# Minibinder edits against a Glomeromycetes SAM domain-containing protein

The target is a SAM domain-containing protein from Glomeromycetes, possibly a single domain of it.

Target sequence: MSTSTAEHDSYLVENWDTETLIDYLKEQNLKLDDKKHYDILRNREIVGQDFLDMSKEDFMQTGLEMGPAMRLAKETPTSTSSIV

Starting binder sequence: SNVDMSKFSKETQGLVQVILSYIAQVARERDAKILSIMVFLLKKLLKSPDMGTPAGKEMSRLLIKEIKKLIKEIPETEKSLEDLIKKLKKIIAQ

In silico complex, binder last:
């Protein structure tokens, strides 16, 4: 029985579209607003692949203020995080 | 036990495969962000109509087994996963 490799790959973070990325970020309770913050990500077409490589400075270049940018950057897989 | 996924849509099959892969990765790496991604995807799976089928009940049993194994290995994950276990148990009981 063959598996669907294309569908498996589509659920990997690097392959998320912007709306899937935003849905995930909303679940992380980052105290961010849809109009002020998530719309910036939509307008700049930030997708999962971009998110994986974005720093705080990259988020600020999209137009986000330092606080929201720091919170988003903390959620990238490139930052170190251990289950506590 | 092996679950026959041939009756799931391609979307549900892919989602299950990725979730199982992330469960293994959390167990190996103990990464809180991977755990969060896994939880997000599990919530998406629970909305699939395929989970209401007999194959979905068998998948729910498998997922509970894997999640409980993860909690045993990493007790700190229990808070993130207990509600998902409750929802999976409801699927089995239907």
């Amino acid at each position: 029985m063959s598996t669907s490799t294309a569908e498996h790959d589509s659920y990997l973070v690097e392959n998320w579209d912007t709306e899937t990325l935003i849905d995930y970020l909303k679940e992380q309770n980052l105290k961010l607003d849809d109009k002020k913050h998530y719309d910036i990500l939509r307008n700049r077409e930030i997708v999962g692949q971009d998110f994986l490589d974005m720093s705080k400075e990259d988020f600020m270049q999209t137009g986000l203020e330092m606080g929201p940018a720091m919170r988003l950057a903390k959620e990238t897989p490139t930052s170190t995080s251990s289950i506590v | 036990s092996n679950v026959d996924m041939s009756k799931f849509s391609k979307e549900t099959q892919g989602l299950v495969q990725v979730i199982l892969s992330y469960i293994a990765q959390v167990a190996r790496e103990r990464d809180a962000k991977i755990l969060s991604i896994m939880v997000f995807l599990l919530k998406k799976l629970l909305k699939s109509p395929d989970m209401g089928t007999p194959a979905g009940k068998e998948m729910s049993r498998l997922l509970i087994k894997e999640i409980k194994k993860l909690i045993k290995e990493i007790p700190e994950t229990e808070k993130s996963l207990e509600d998902l276990i409750k929802k999976l148990k409801k699927i089995i009981a239907q």

All binding calls derive from modelled interfaces, so structures and outcomes alike are computed, not measured.

## Contacts along binder helices 1, 2 and 4

In round 1, I37E+E76V likely makes the binder far looser than the template, the best design so far and at this point the starting sequence. In the template, binder I37 on helix 2 sits against target V13, W16 and Y24, while binder E76 on helix 4 meets target V84. The variant cannot be placed reliably on the target. Burying a charge among nonpolar side chains is a plausible cause, although E76V may contribute.

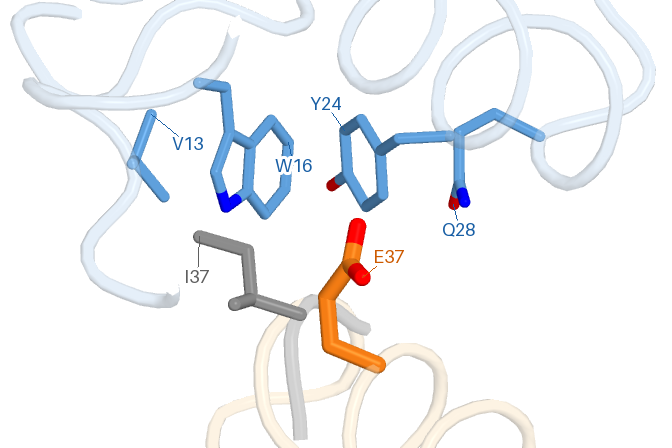
I37E overlaid on the template's pose near target V13, W16, Y24 and Q28, with the old side chain gray, the new one orange and target residues blue. Only one of the repeated predictions is pictured each time, with dashes for its possible hydrogen bonds; the description keeps to bonds found in a majority of the models.

With E11N+K65D in round 2, affinity will probably increase. Binder E11 on helix 1 lies close to target E7, so the neutral asparagine, which only grazes target E7 and Y11, may relieve repulsion. Binder K10 also settles against target E7. Binder position 65 on helix 3 makes no lasting contact in either form, but its effect cannot be separated. Both edits enter the template.

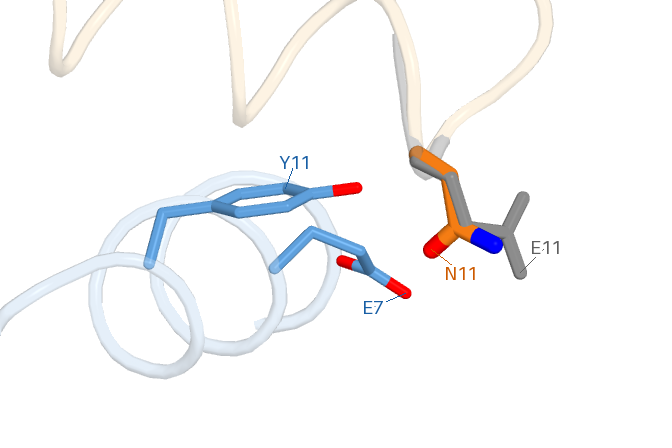
E11N beside target E7 and Y11.

The computed binding call for L15I+V18K in round 3 is a loss. Binder position 15 keeps its contact with target Y11, while position 18 retains target Y11 and L12 but gives up H8. Binder L41 gains target Y11, and binder K10 leaves target E7. Lysine may be poorly suited to this largely nonpolar patch.

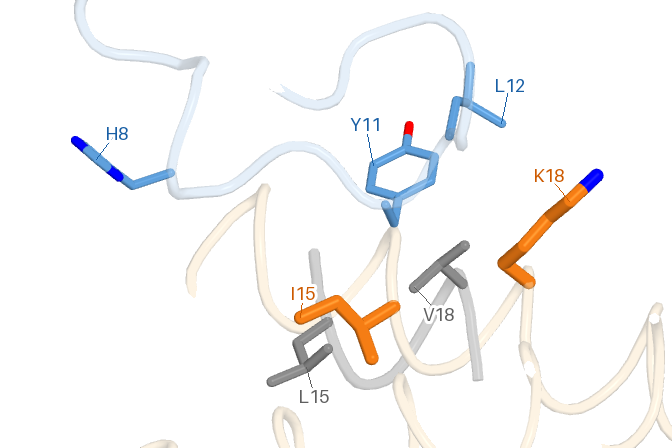
L15I+V18K with target H8, Y11 and L12.

## Helix 2 and the target surface around Y24

For the Q17H+F40L variant of round 4, predicted affinity falls sharply. Binder Q17 only brushes target H8, whereas binder F40 lies across target W16, T20, D23, Y24 and E27. No dependable binding mode emerges for the variant. The smaller leucine probably cannot cover the surface that the flat ring occupies, though neither edit is tested alone.

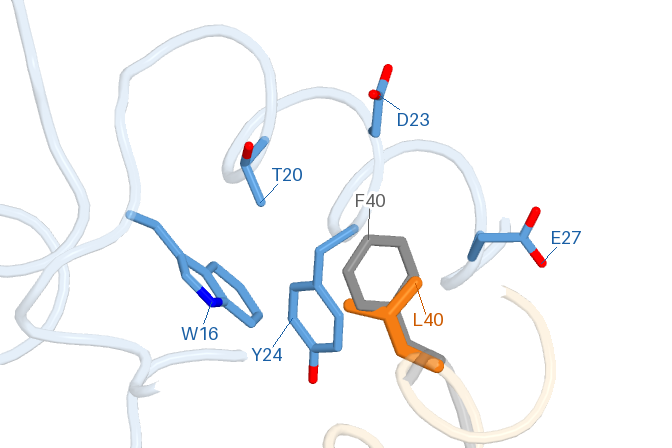
F40L superimposed on the template's pose, with target W16, T20, D23, Y24 and E27.

When S36L+L41N is applied in round 5, binding is expected to go down steeply. Binder S36 rests on target Y24, and binder L41 lightly touches target Y11 and W16. The variant's placement is uncertain. Leucine may crowd the tyrosine, or asparagine may weaken the nonpolar face of helix 2.

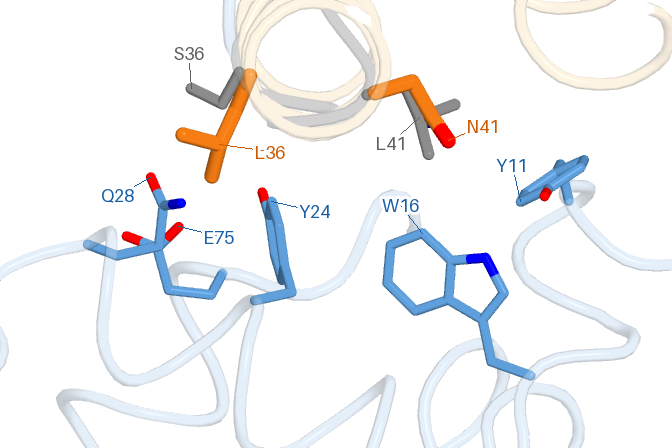
S36L+L41N in the template's pose, with target Y11, W16, Y24, Q28 and E75.

Round 6, F40E+T77M, counts as a heavy loser for predicted binding. The template holds F40 on the surface around target Y24 and T77 against target I83, but the variant yields no trustworthy complex. Glutamate removes the ring and would bring negative charge close to target D23 and E27, both likely penalties.

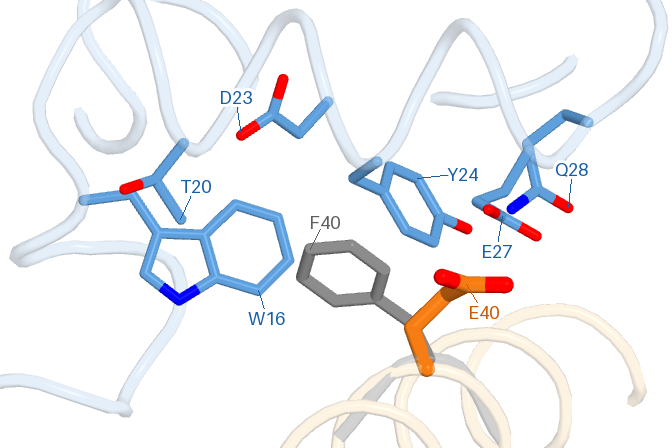
F40E overlaid on the template's pose, with target W16, T20, D23, Y24, E27 and Q28.

In round 7, V18M+F40I likely gives a much looser binder than the template. Both the contact of binder V18 with target H8, Y11 and L12 and the broad footprint of binder F40 are at stake, and the variant has no well-defined position. As with leucine, the result suggests that hydrophobicity alone is insufficient at position 40.

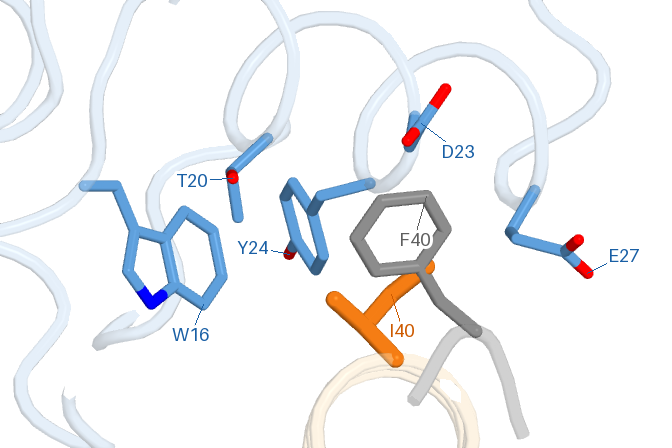
F40I with target W16, T20, D23, Y24 and E27.

## The target's N-terminal helix and C-terminal tail

With K10R+E76K in round 8, affinity will probably decrease. Binder R10 only skims target E7, where lysine made a fuller contact, and binder position 76 lets go of target V84. The binder shifts, gaining a hydrogen bond from S36 to target Y24 and contact between L41 and target Y11. However, its V18 leaves target H8, and its R30 and K33 lose hydrogen bonds to target I83 and S79, respectively. The losses appear to outweigh the gains.

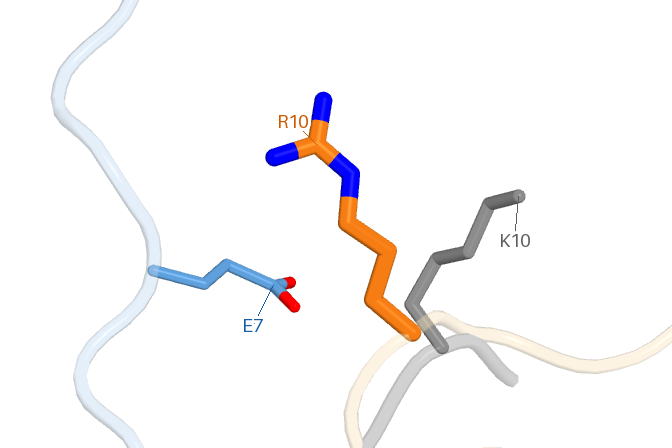
K10R near target E7, with the old binder superimposed on the new pose.

The modelled call for Q17N+R30S in round 9 is essentially no change, and the edits are not kept. Binder N17 engages target H8 more fully than glutamine does. Binder S30 preserves the hydrogen bond to target I83, presumably because it joins two backbones and needs no particular side chain. Binder Y22 gains a hydrogen bond to the backbone of target V13, while binder K33 loses its bond to target S79.

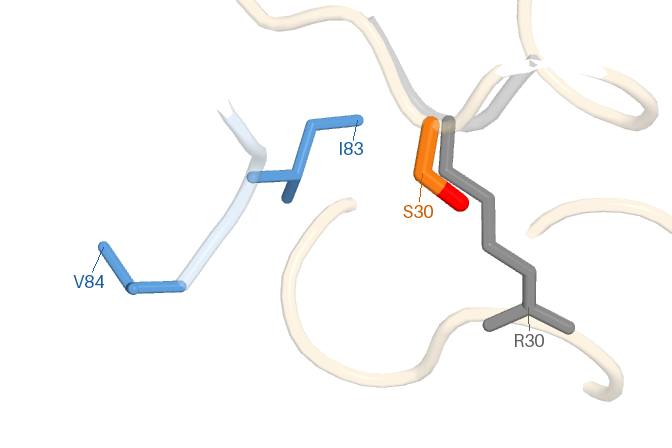
R30S beside target I83 and V84.

## Helix 2 from position 33 to position 44

For the V18Y+F40Y variant of round 10, predicted affinity falls far below the template's. Binder Y18 keeps valine's partners, and binder Y40 keeps most of phenylalanine's, losing target T20 but forming a hydrogen bond to target D23. Binder N11 adds hydrogen bonds to target Y11, and binder K44 forms a salt bridge with target D23. These contacts do not explain so large a loss.

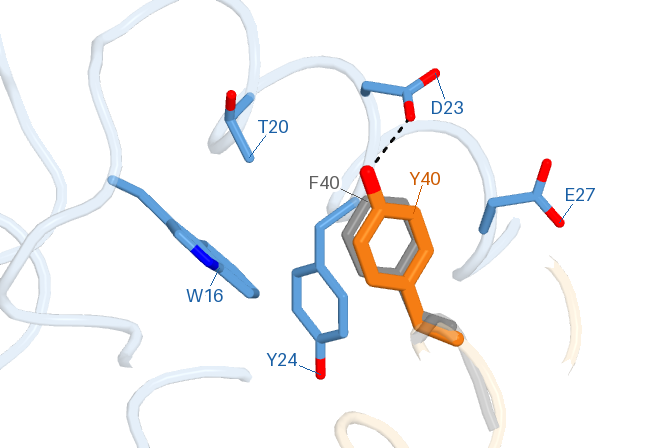
F40Y with target W16, T20, D23, Y24 and E27.

When S36Q+K43H is applied in round 11, binding is expected to go down. Binder S36 fits against target Y24, whereas the longer glutamine only grazes target Y24 and Q28. The salt bridge from binder K43 to target E27 gives way to a faint contact. Histidine is shorter and mostly uncharged, which may account for part of the decline.

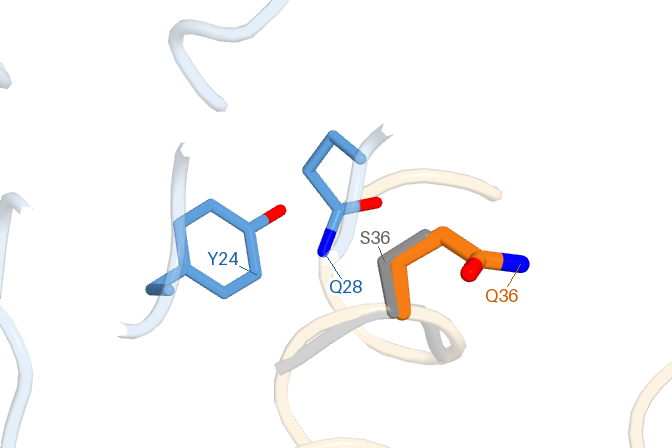
S36Q beside target Y24 and Q28.

Round 12, Q25E+K33M, counts as a winner for predicted binding. Binder K33 lies against target E75 and S81 and forms hydrogen bonds to target S79 and the backbone of K74 and T76. Methionine instead nestles among target F51, L52, T76 and P77, plausibly burying nonpolar surface. Binder position 25 has no persistent contact before or after, although its new charge could matter. Both edits are carried forward.

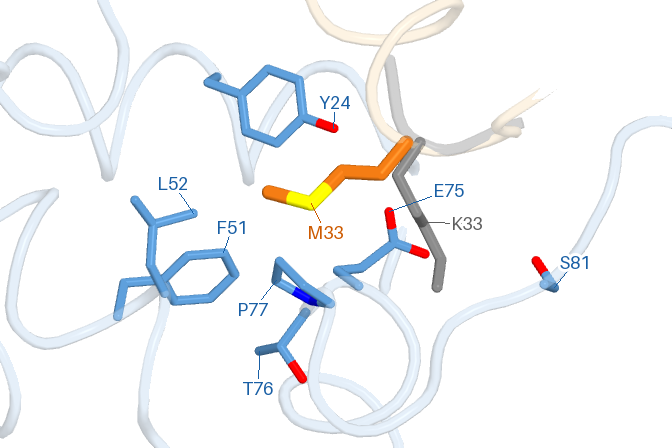
K33M with target Y24, F51, L52, E75, T76, P77 and S81.

In round 13, Y22R+F40S likely makes the binder far looser than the new template. Binder Y22 has only marginal contact with target L12 and V13, so removal of the extensively engaged F40 ring is the more probable cause. Serine could fill little of that space, and the variant cannot be positioned with confidence.

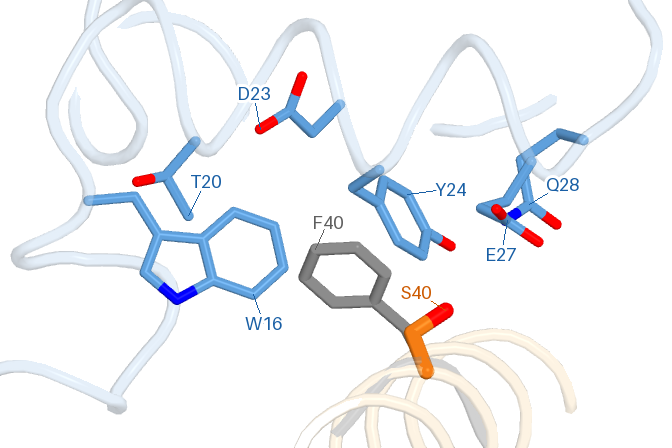
F40S in the template's pose, with target W16, T20, D23, Y24, E27 and Q28.

With G14H+M33N in round 14, affinity will probably stay about level, and the template stands. Binder G14 skirts target S4, E7, H8 and Y11, whereas histidine leans on target D9 and Y11. Binder N33 trades the nonpolar patch for hydrogen bonds to target S79, S81 and the backbone of K74 and T76. Binder Y22, A32 and K44 gain contacts, while V18 loses target H8 and E76 loses target V84. Polar bonding may therefore substitute for methionine's packing, unless H14 masks a loss.

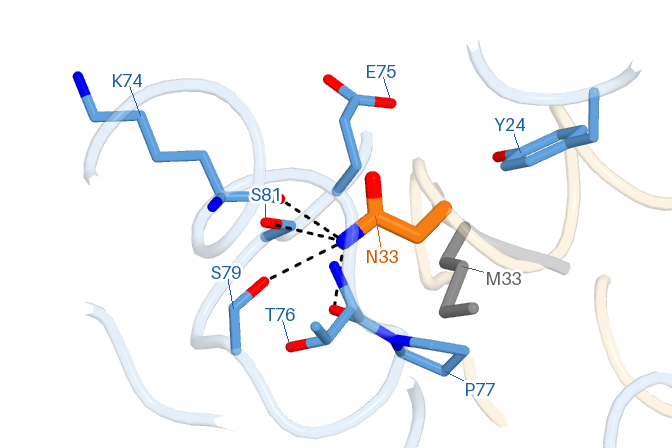
M33N with target Y24, K74, E75, T76, P77, S79 and S81.

The computed call for F40L+K44L in round 15 is a large loss of binding. Binder K44 has no stable target partner in the template, and the variant has no reliable placement. F40L has now fared similarly alongside two different edits, which points to the missing ring against target W16 and Y24.

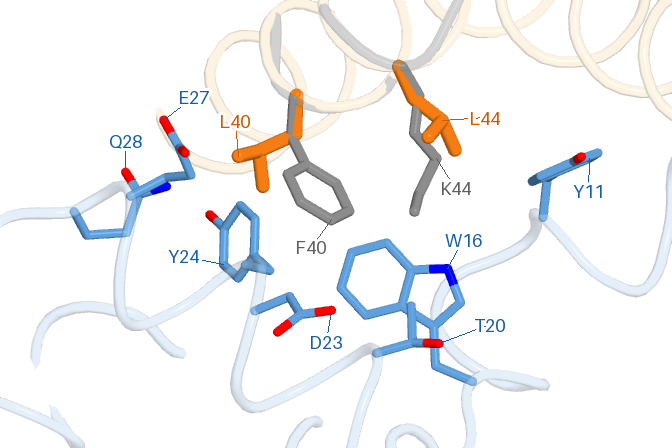
F40L+K44L overlaid on the template's pose, with target Y11, W16, T20, D23, Y24, E27 and Q28.

## The interface edges at target H8 and I83

For the Q17K+I74L variant of round 16, predicted affinity stays roughly level, and neither edit is adopted. Binder Q17 rests on target H8 in this template, and lysine does the same. Either residue at binder position 74 only brushes target I83. The unchanged contacts are consistent with the outcome.

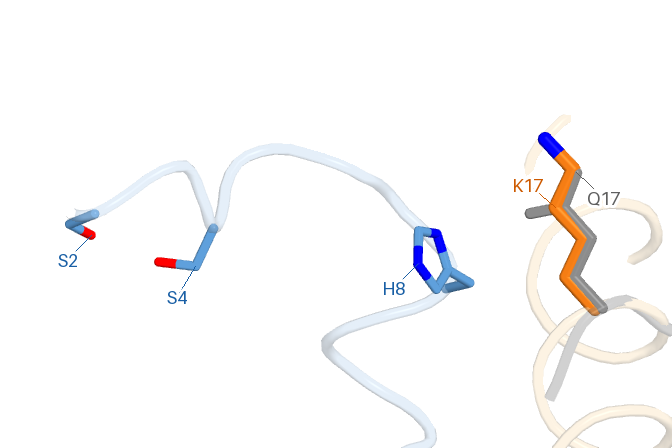
Q17K near target S2, S4 and H8.

When E76D+S80E is applied in round 17, binding is expected to go up. Binder E76 lies against target V84, while the shorter aspartate only skims target I83 and V84. Binder position 80 makes no lasting contact in either form. Binder I74 now closes onto target I83, which may help, but the edited residues' own contacts do not explain the gain. Both edits are kept.

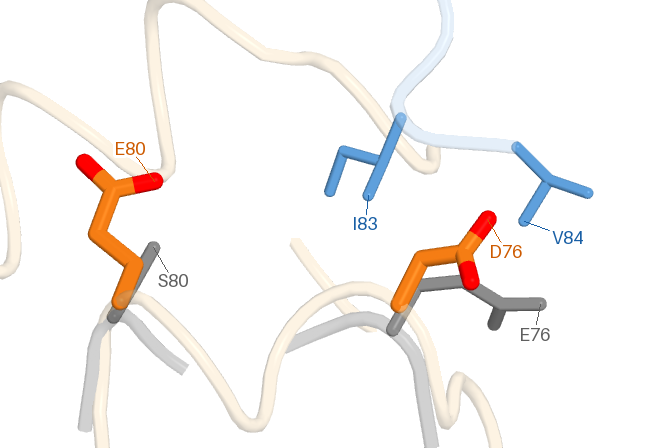
E76D+S80E with target I83 and V84.

## The whole interface

The best design is the round 17 variant, carrying E11N+Q25E+K33M+K65D+E76D+S80E. Its predicted binding is far better than the starting design's, and its interface is modelled with confidence.

Final binder sequence: SNVDMSKFSKNTQGLVQVILSYIAEVARERDAMILSIMVFLLKKLLKSPDMGTPAGKEMSRLLIDEIKKLIKEIPDTEKELEDLIKKLKKIIAQ

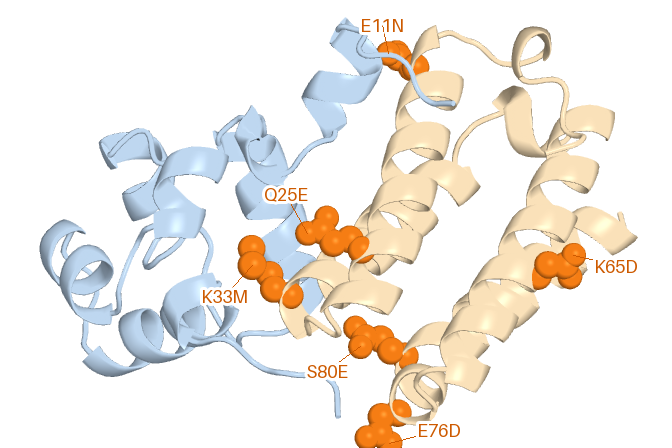
The final complex, with the target pale blue, the binder pale orange and side chains that differ from the start as orange spheres.

The predictions favor a binder whose helix 2 presents phenylalanine at 40 and nonpolar I37 to target W16 and Y24, flanked by a small S36, a nonpolar L41 and a positive K43 paired with target E27. At binder position 33, they favor methionine against target F51 and L52, with asparagine a possible polar alternative.

On helix 1, the favored binder sets aliphatic L15 and V18 against target Y11, with K10 and a neutral residue 11 near target E7. It holds the target's tail through backbone hydrogen bonds from positions 30 and 32, and surrounds target I83 with L35, I74 and T77. Binder positions 17 and 30 tolerate some change. Every improving pair also adds an acidic residue without steady target contact, although that effect is never isolated.

Above all, the predictions argue against replacing binder F40, since every variant that does so fares far worse, even with tyrosine. More tentatively, because edits come in pairs, they disfavor charge at binder positions 18 and 37, bulk at 36, loss of the salt bridge at 43 and loss of the acid at 76.